Minibinder design against a WYL domain-containing protein from Paenibacillus

This site on a Paenibacillus WYL domain-containing protein places exposed isoleucines beside acidic and amide side chains, mostly on beta strands. A binder has to cover the greasy surface while satisfying the polar groups next to it.

Target sequence: MIQNYIGRTVQIIYNDRNRKISIRTIEVRAVRDSKVKAFCLDANAPRTFNIEQIIDVELVKQRAG

Starting binder, 92 residues: ELSEKEIIKIIFRRLMRAAYRYLKEAGVIKSDEEIQEEFKRLIDETEKKGPSKESVAKGLALARIAMKALSPEERKRFRELVEAFKRAFENQ

Modelled complex:
């Protein structure tokens, strides 16, 4: 469950629009209402992801400093 | 930005690592070093050369076996990963 990764940096496989697949590295900040608030390292910006579109989650590193 | 080949490699590695873990947790592969080496060979070959049709067929067969060992909830999530891989591989 992605909520178990709050405060952690993870790599997600994400089902973008039009069923395209993207790989995102994010620091998980909060999980609420089927949404994940995170800092996206690839974009260097806050992003919101839909839980339904997260296909896989893998821990990248121990907690980000 | 990742190329399609790099995306396919990443998804395949995740798929194989998940399949191995599920089979191990279910007790299907406890002490069979040969199966462990086969998963390692599939991952390593794919990281260096990208997935071949042969390695993909082997990987999907192992994923199907792993899927039978899963709870309905785990199976649903794992199936999504399998389908994401198939979609990425078939569209290259």
């Amino acid at each position: 469950m992605i909520q178990n990764y709050i405060g952690r940096t993870v790599q997600i496989i994400y089902n973008d629009r039009n069923r395209k697949i993207s790989i995102r590295t994010i620091e998980v900040r909060a999980v609420r209402d089927s949404k994940v608030k995170a800092f996206c390292l690839d974009a260097n910006a806050p992003r919101t992801f839909n839980i339904e579109q997260i296909i896989d989650v893998e821990l990248v590193k121990q907690r980000a400093g | 930005e990742l190329s399609e080949k790099e995306i396919i490699k990443i998804i395949f590695r995740r798929l194989m690592r998940a399949a191995y873990r599920y089979l191990k947790e279910a007790g299907v592969i406890k002490s069979d070093e040969e199966i462990q080496e086969e998963f390692k060979r599939l991952i390593d070959e794919t990281e260096k050369k990208g997935p071949s049709k042969e390695s993909v067929a082997k990987g999907l067969a192992l994923a199907r076996i792993a899927m039978k060992a899963l709870s309905p909830e785990e199976r649903k999530r794992f199936r999504e990963l399998v389908e994401a891989f198939k979609r990425a591989f078939e569209n290259q």

All structures and binding outcomes here were computed, and none was checked by experiment. Each candidate was made from the parent, meaning the best design up to that point. Mutations always refer to the binder.

1. R14H replaced a helix 1 arginine that hydrogen-bonded to target Gln11, lay against Ile13 and formed salt bridges with Asp56 and Glu58. Predicted binding was greatly improved, and the candidate became the parent. His14 touched all four target residues and hydrogen-bonded to Gln11 and Asp56, while binder Arg13, Arg17 and Glu80 gained contacts. The compact ring probably suited this polar patch while leaving room for its neighbors.

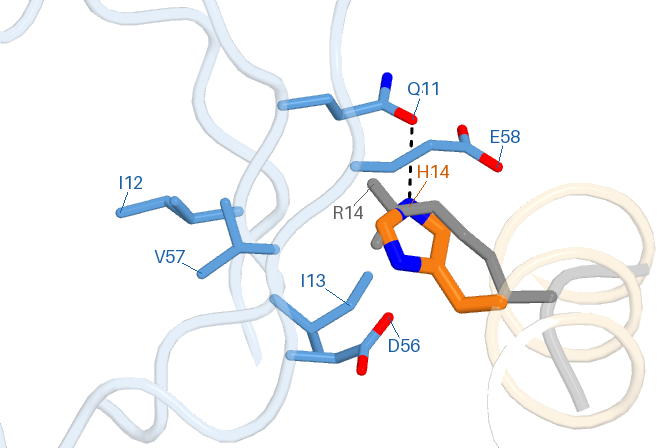
R14H, with the old side chain in gray, the new one in orange, and target residues including Gln11, Ile13, Asp56 and Glu58 in blue. Each close-up shows one of several predicted models, with close polar atoms joined by dashes; the text counts only contacts that most of the models share.

2. I7R changed a helix 1 isoleucine that rested on target Ile23. The candidate was predicted to bind better and was carried forward. Arg7 rested on the same residue, so the contacts did not explain the gain.

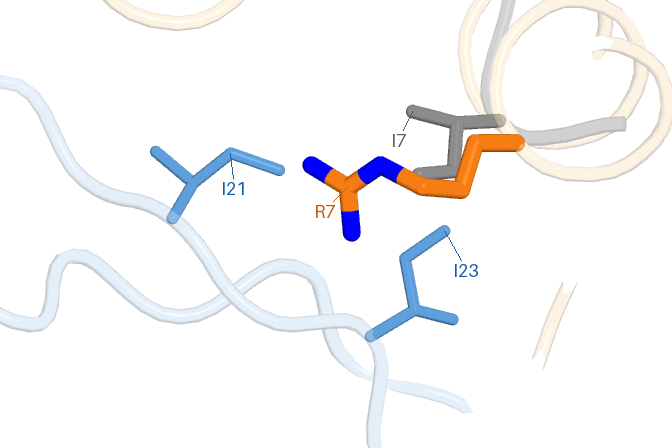
I7R beside target Ile21 and Ile23.

3. L2W, R13K, H14Y and E80L came together. Binder Leu2, in a loop, had touched target Ile23, and Glu80, on helix 4, target Ile55. Binder Arg13 and His14 had both engaged target Gln11 and Glu58. A far weaker binder was expected, and the parent stayed. The candidate could not be placed reliably on the target. Tyrosine may have been too large for position 14, but no mutation was isolated.

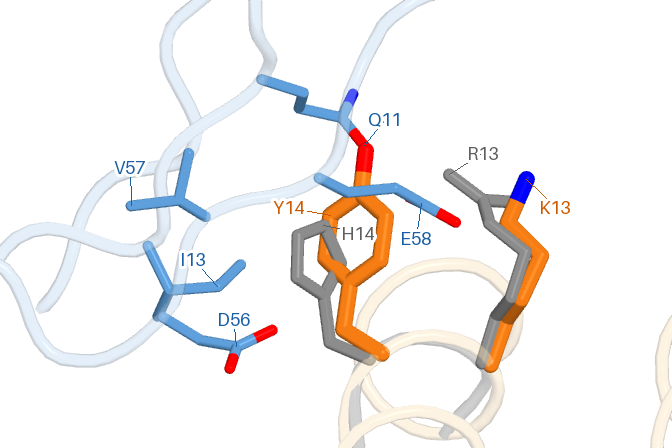
H14Y and R13K laid onto the parent's pose, near target Gln11, Ile13, Asp56 and Glu58.

4. L2A, H14L, R77K and R87K altered the loop contact with target Ile23, the histidine bonded to target Gln11, Asp56 and Glu58, and two helix 4 arginines. Of these, Arg77 had grazed the target around Ile54, and Arg87 had touched target Arg19. The predicted effect was strongly negative, and the set was dropped. No dependable binding mode emerged. Leucine's side chain cannot hydrogen-bond, which may have contributed.

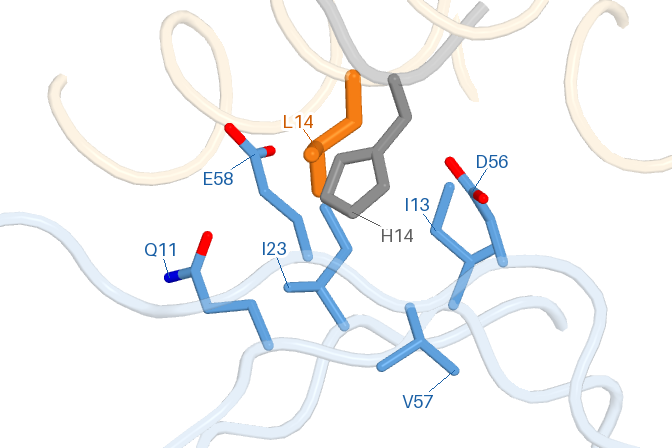
H14L among target Gln11, Ile13, Asp56 and Glu58.

5. L2F, R7K, A84V and R87A changed two residues lying on target Ile23, a helix 4 alanine on target Ile21 and the arginine beside target Arg19. Predicted binding was essentially unchanged, so the parent stayed. Phe2 and Lys7 still met target Ile23, Lys7 bonded to the target backbone at Ile21, and Val84 also reached target Ile55. Ala87 made no lasting contact, and binder Arg21 lost its salt bridge to target Asp56. Gains and losses may have cancelled.

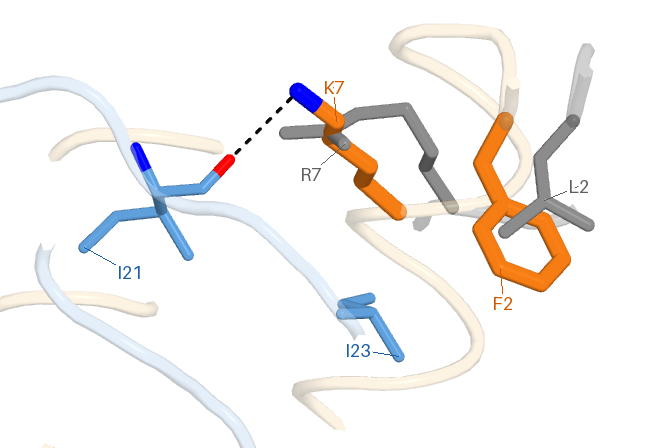
R7K and L2F beside target Ile21 and Ile23.

6. E80Q removed the charge from a side chain lying against target Ile55. It was predicted to be harmless but was not kept. Gln80 held that contact, and binder Arg77 gained a hydrogen bond to the target backbone at Ile54. The charge at position 80 apparently mattered little.

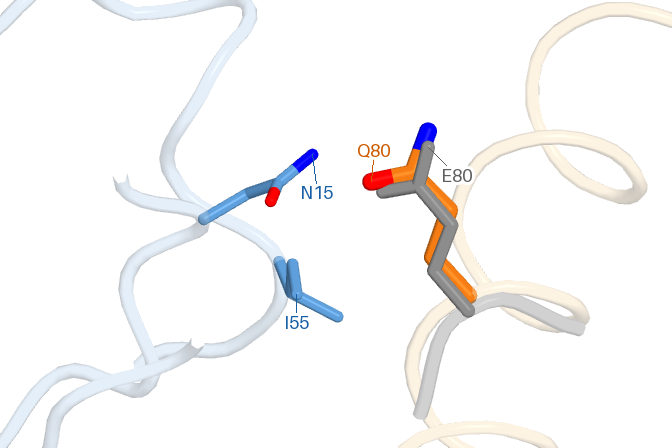
E80Q near target Asn15 and Ile55.

7. R7V, H14Y, R17H and R87D replaced the histidine at the target's polar patch and the arginines contacting target Ile23, Glu58 and Arg19. The candidate was predicted to bind far worse and was discarded. Its position on the target was too uncertain to assign contacts. It shared Tyr14 with candidate 3, although removing the Arg17 charge could also have mattered.

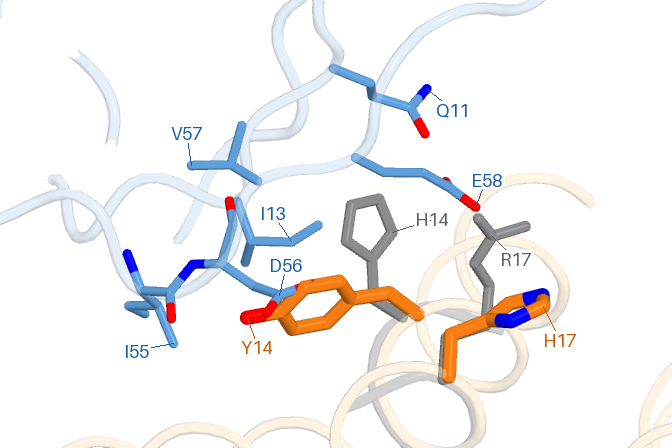
H14Y and R17H laid onto the parent's pose, near target Gln11, Asp56 and Glu58.

8. L2A, R7A, R17N and E80D shortened two side chains on target Ile23, one salt-bridged to target Glu58 and one on target Ile55. Predicted binding was reduced, and the parent stayed. The alanines largely let go of target Ile23, Asn17 offered target Glu58 only a hydrogen bond, and Asp80 kept its contact. Binder His14 also lost its bond to target Glu58. Less hydrophobic cover and weaker charge pairing were both plausible causes.

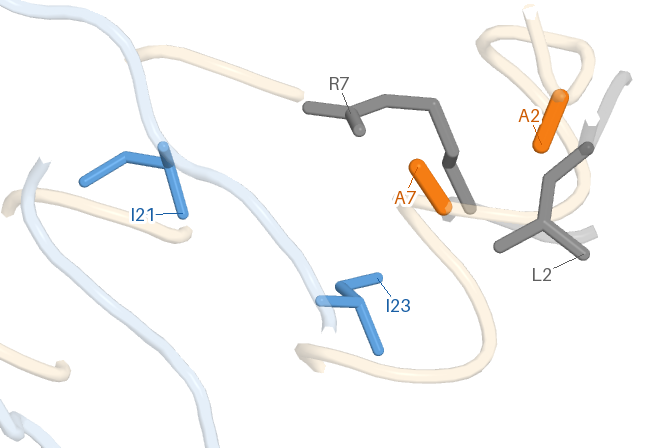
R7A and L2A beside target Ile21 and Ile23.

9. I11L, T46G, R77K and E80Q were combined. Binder Ile11 had only brushed target Ile21 and Ile23, and Arg77 had skimmed target Ile51, Glu52, Ile54 and Ile55. Binder Glu80 lay on target Ile55, while Thr46, on helix 2, had no stable contact. Expected to be a stronger binder, this candidate became the parent. Leu11 settled onto target Ile13 and Ile23. Lys77 hydrogen-bonded to the target backbone at Ile51 and Ile54 and pressed against Glu52, Ile54 and Ile55. Gln80 bonded to target Asn15, and Gly46 remained out of contact. The closer fit at positions 11 and 77 may have helped, but neither was tested alone.

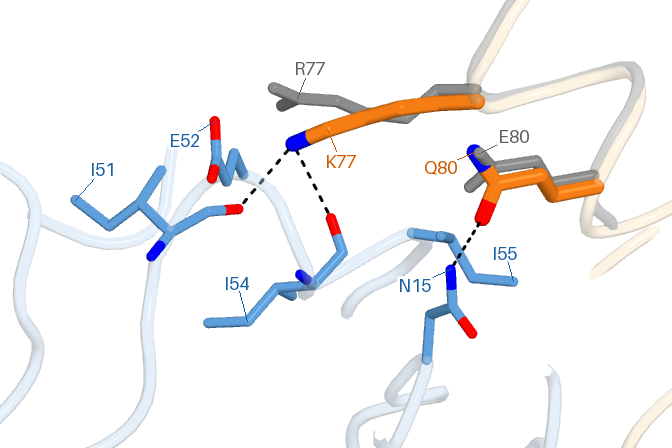
R77K and E80Q with target Asn15, Ile51, Glu52, Ile54 and Ile55.

10. H14R restored arginine in place of the histidine bonded to target Gln11, Asp56 and Glu58. The mutation was predicted to be very harmful and was rejected. Arg14 bonded to target Gln11 and formed a salt bridge with Asp56, but binder Arg13 lost its bond to target Gln11, and both Arg13 and Arg17 lost their packing against target Glu58. As candidate 1 had suggested, the longer side chain seemed to displace its neighbors.

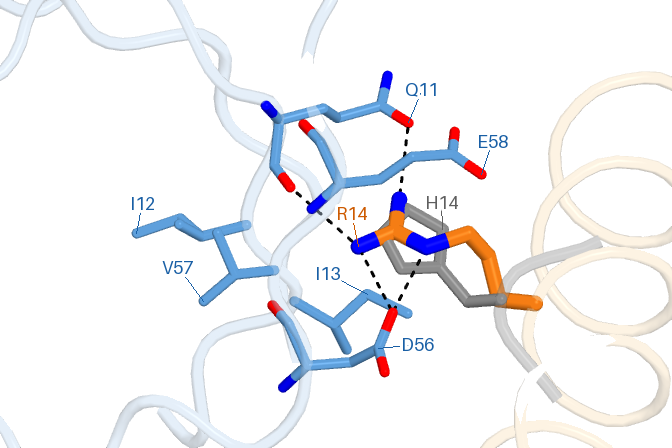
H14R among target Gln11, Ile13, Asp56 and Glu58.

11. R17P replaced the helix 1 arginine paired with target Glu58. Predicted binding was sharply reduced, and the parent stayed. Pro17 made no lasting contact, and the hydrogen bonds from binder His14 to target Glu58 and from binder Gln80 to target Asn15 disappeared. Besides removing a salt bridge, proline probably distorted the helix.

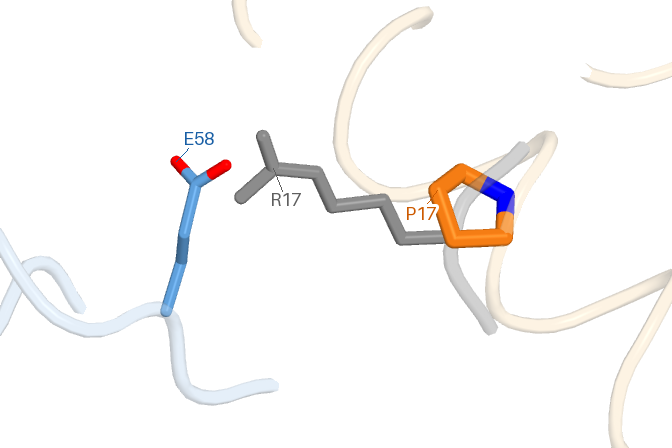
R17P opposite target Glu58.

12. Q80V exchanged the glutamine that bonded to target Asn15 and touched Ile55. The predicted effect was neutral, and glutamine was retained. Val80 kept only the contact with target Ile55, suggesting that the hydrogen bond was dispensable.

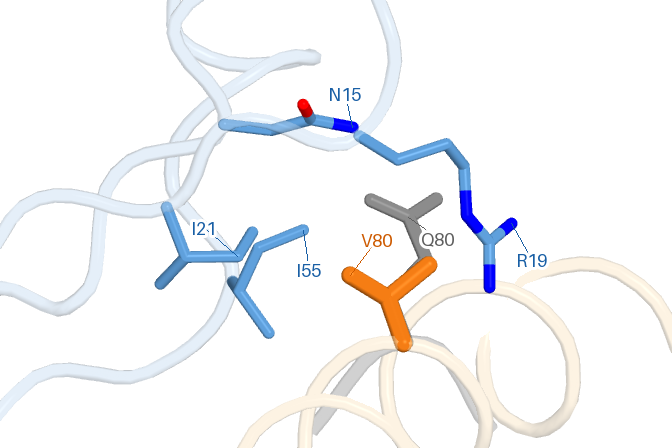
Q80V near target Asn15, Arg19, Ile21 and Ile55.

13. A18K lengthened a helix 1 residue that scarcely reached target Asp56. The candidate was predicted to bind worse and was set aside. Lys18 formed a salt bridge with that aspartate, but binder Arg21 lost its own, and His14 no longer packed there. Binder Lys77 also slipped off target Ile55. The new lysine likely competed for an acid that already had partners.

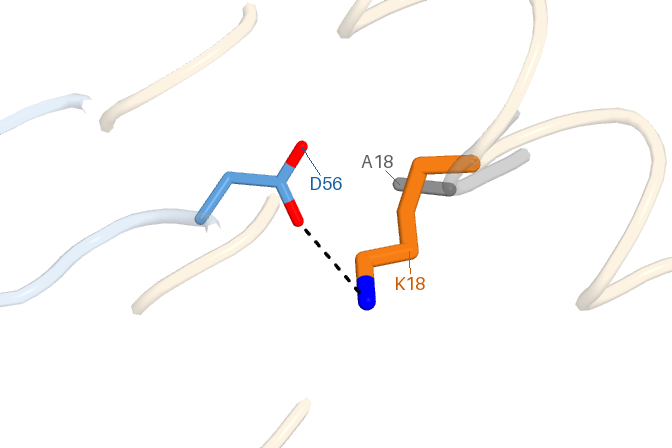
A18K opposite target Asp56.

14. L2Y put an aromatic ring in place of the loop leucine on target Ile23. Predicted binding was about the same, and the parent stayed. Tyr2 covered that isoleucine while binder Leu11 lost touch with it, so the ring may simply have redistributed the packing.

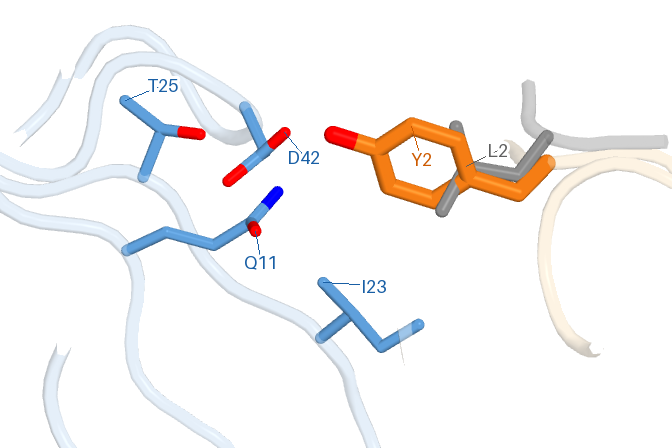
L2Y near target Gln11, Ile23, Thr25 and Asp42.

15. R7K changed an arginine that, in this parent, hydrogen-bonded to the target backbone at Ile21. The swap was predicted to be harmless but was not adopted. Lys7 lacked the bond and only grazed target Ile23. Together with candidate 2, this suggested that a long, positive side chain mattered more than any particular contact.

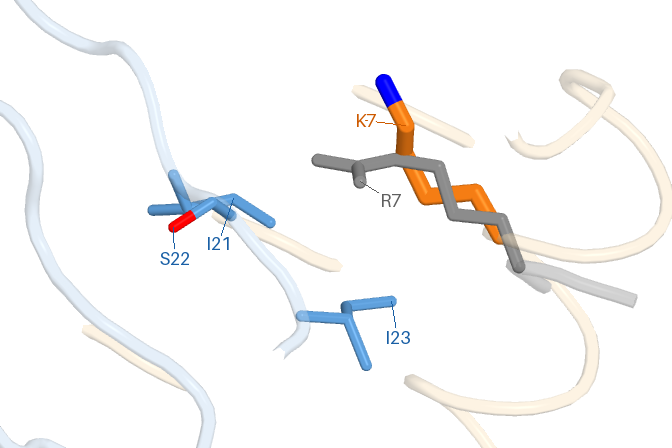
R7K beside target Ile21, Ser22 and Ile23.

16. R7I, H14R, K58R and L81M were made together. Binder Arg7 had bonded to target Ile21, His14 had occupied the polar patch, and Leu81 had touched target Ile13, Ile55 and Asp56. Binder Lys58, on helix 3, had no stable contact. A much weaker binder was expected, and the parent stayed. Ile7 lay on target Ile23, Met81 missed target Ile13, and Arg58 remained out of contact. Arg14 paired with both target acids, yet binder Arg13 and Arg17 lost the same contacts as in candidate 10, making H14R the likeliest main cause.

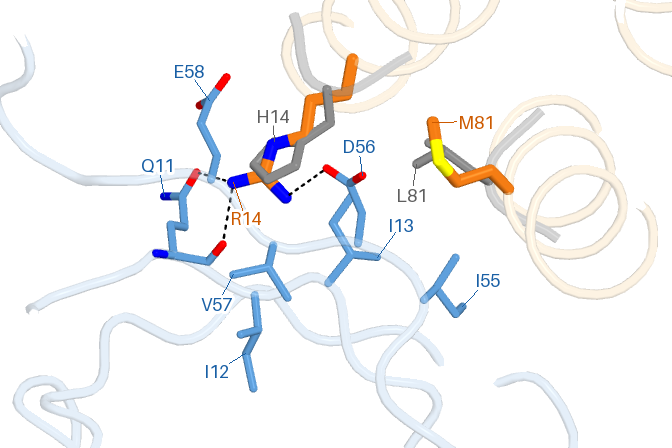
H14R and L81M with target Gln11, Ile13, Ile55, Asp56 and Glu58.

Candidate 9 was the best design overall, carrying I7R, I11L, R14H, T46G, R77K and E80Q. Its interface was modelled with confidence, and it was predicted to bind far better than the starting binder.

Final sequence: ELSEKERIKILFRHLMRAAYRYLKEAGVIKSDEEIQEEFKRLIDEGEKKGPSKESVAKGLALARIAMKALSPEERKKFRQLVEAFKRAFENQ

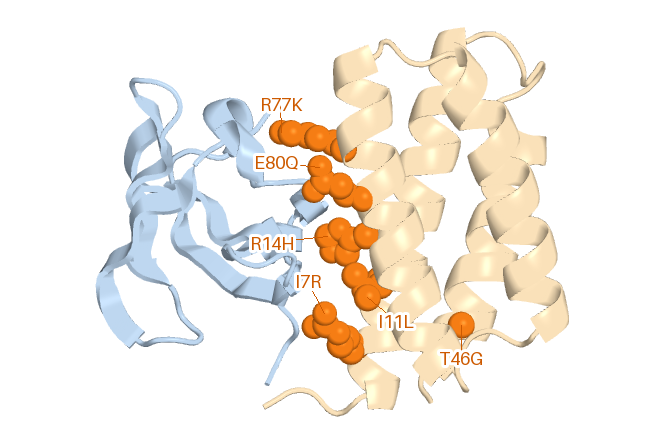
The final complex, with the target in pale blue, the binder in pale orange and the side chains that differ from the start as orange spheres.

The predictions most clearly favored histidine at binder position 14, hydrogen-bonded to target Gln11, Asp56 and Glu58. Around it, binder arginines at 13 and 17 paired with target Glu58, and one at 21 with target Asp56. Binder Leu2, Ile10, Leu11, Leu81 and Ala84 supplied hydrophobic cover for the target's isoleucines. Arginine or lysine suited position 7, and Lys77 reached the target backbone as part of a favorable combination. Positions 2 and 80 tolerated several side chains that kept their packing. The predictions disfavored arginine at 14, proline at 17 and a competing lysine at 18. Tyrosine or leucine at 14, and shortened side chains at 2, 7 and 17, also fared poorly, though only tested alongside other mutations.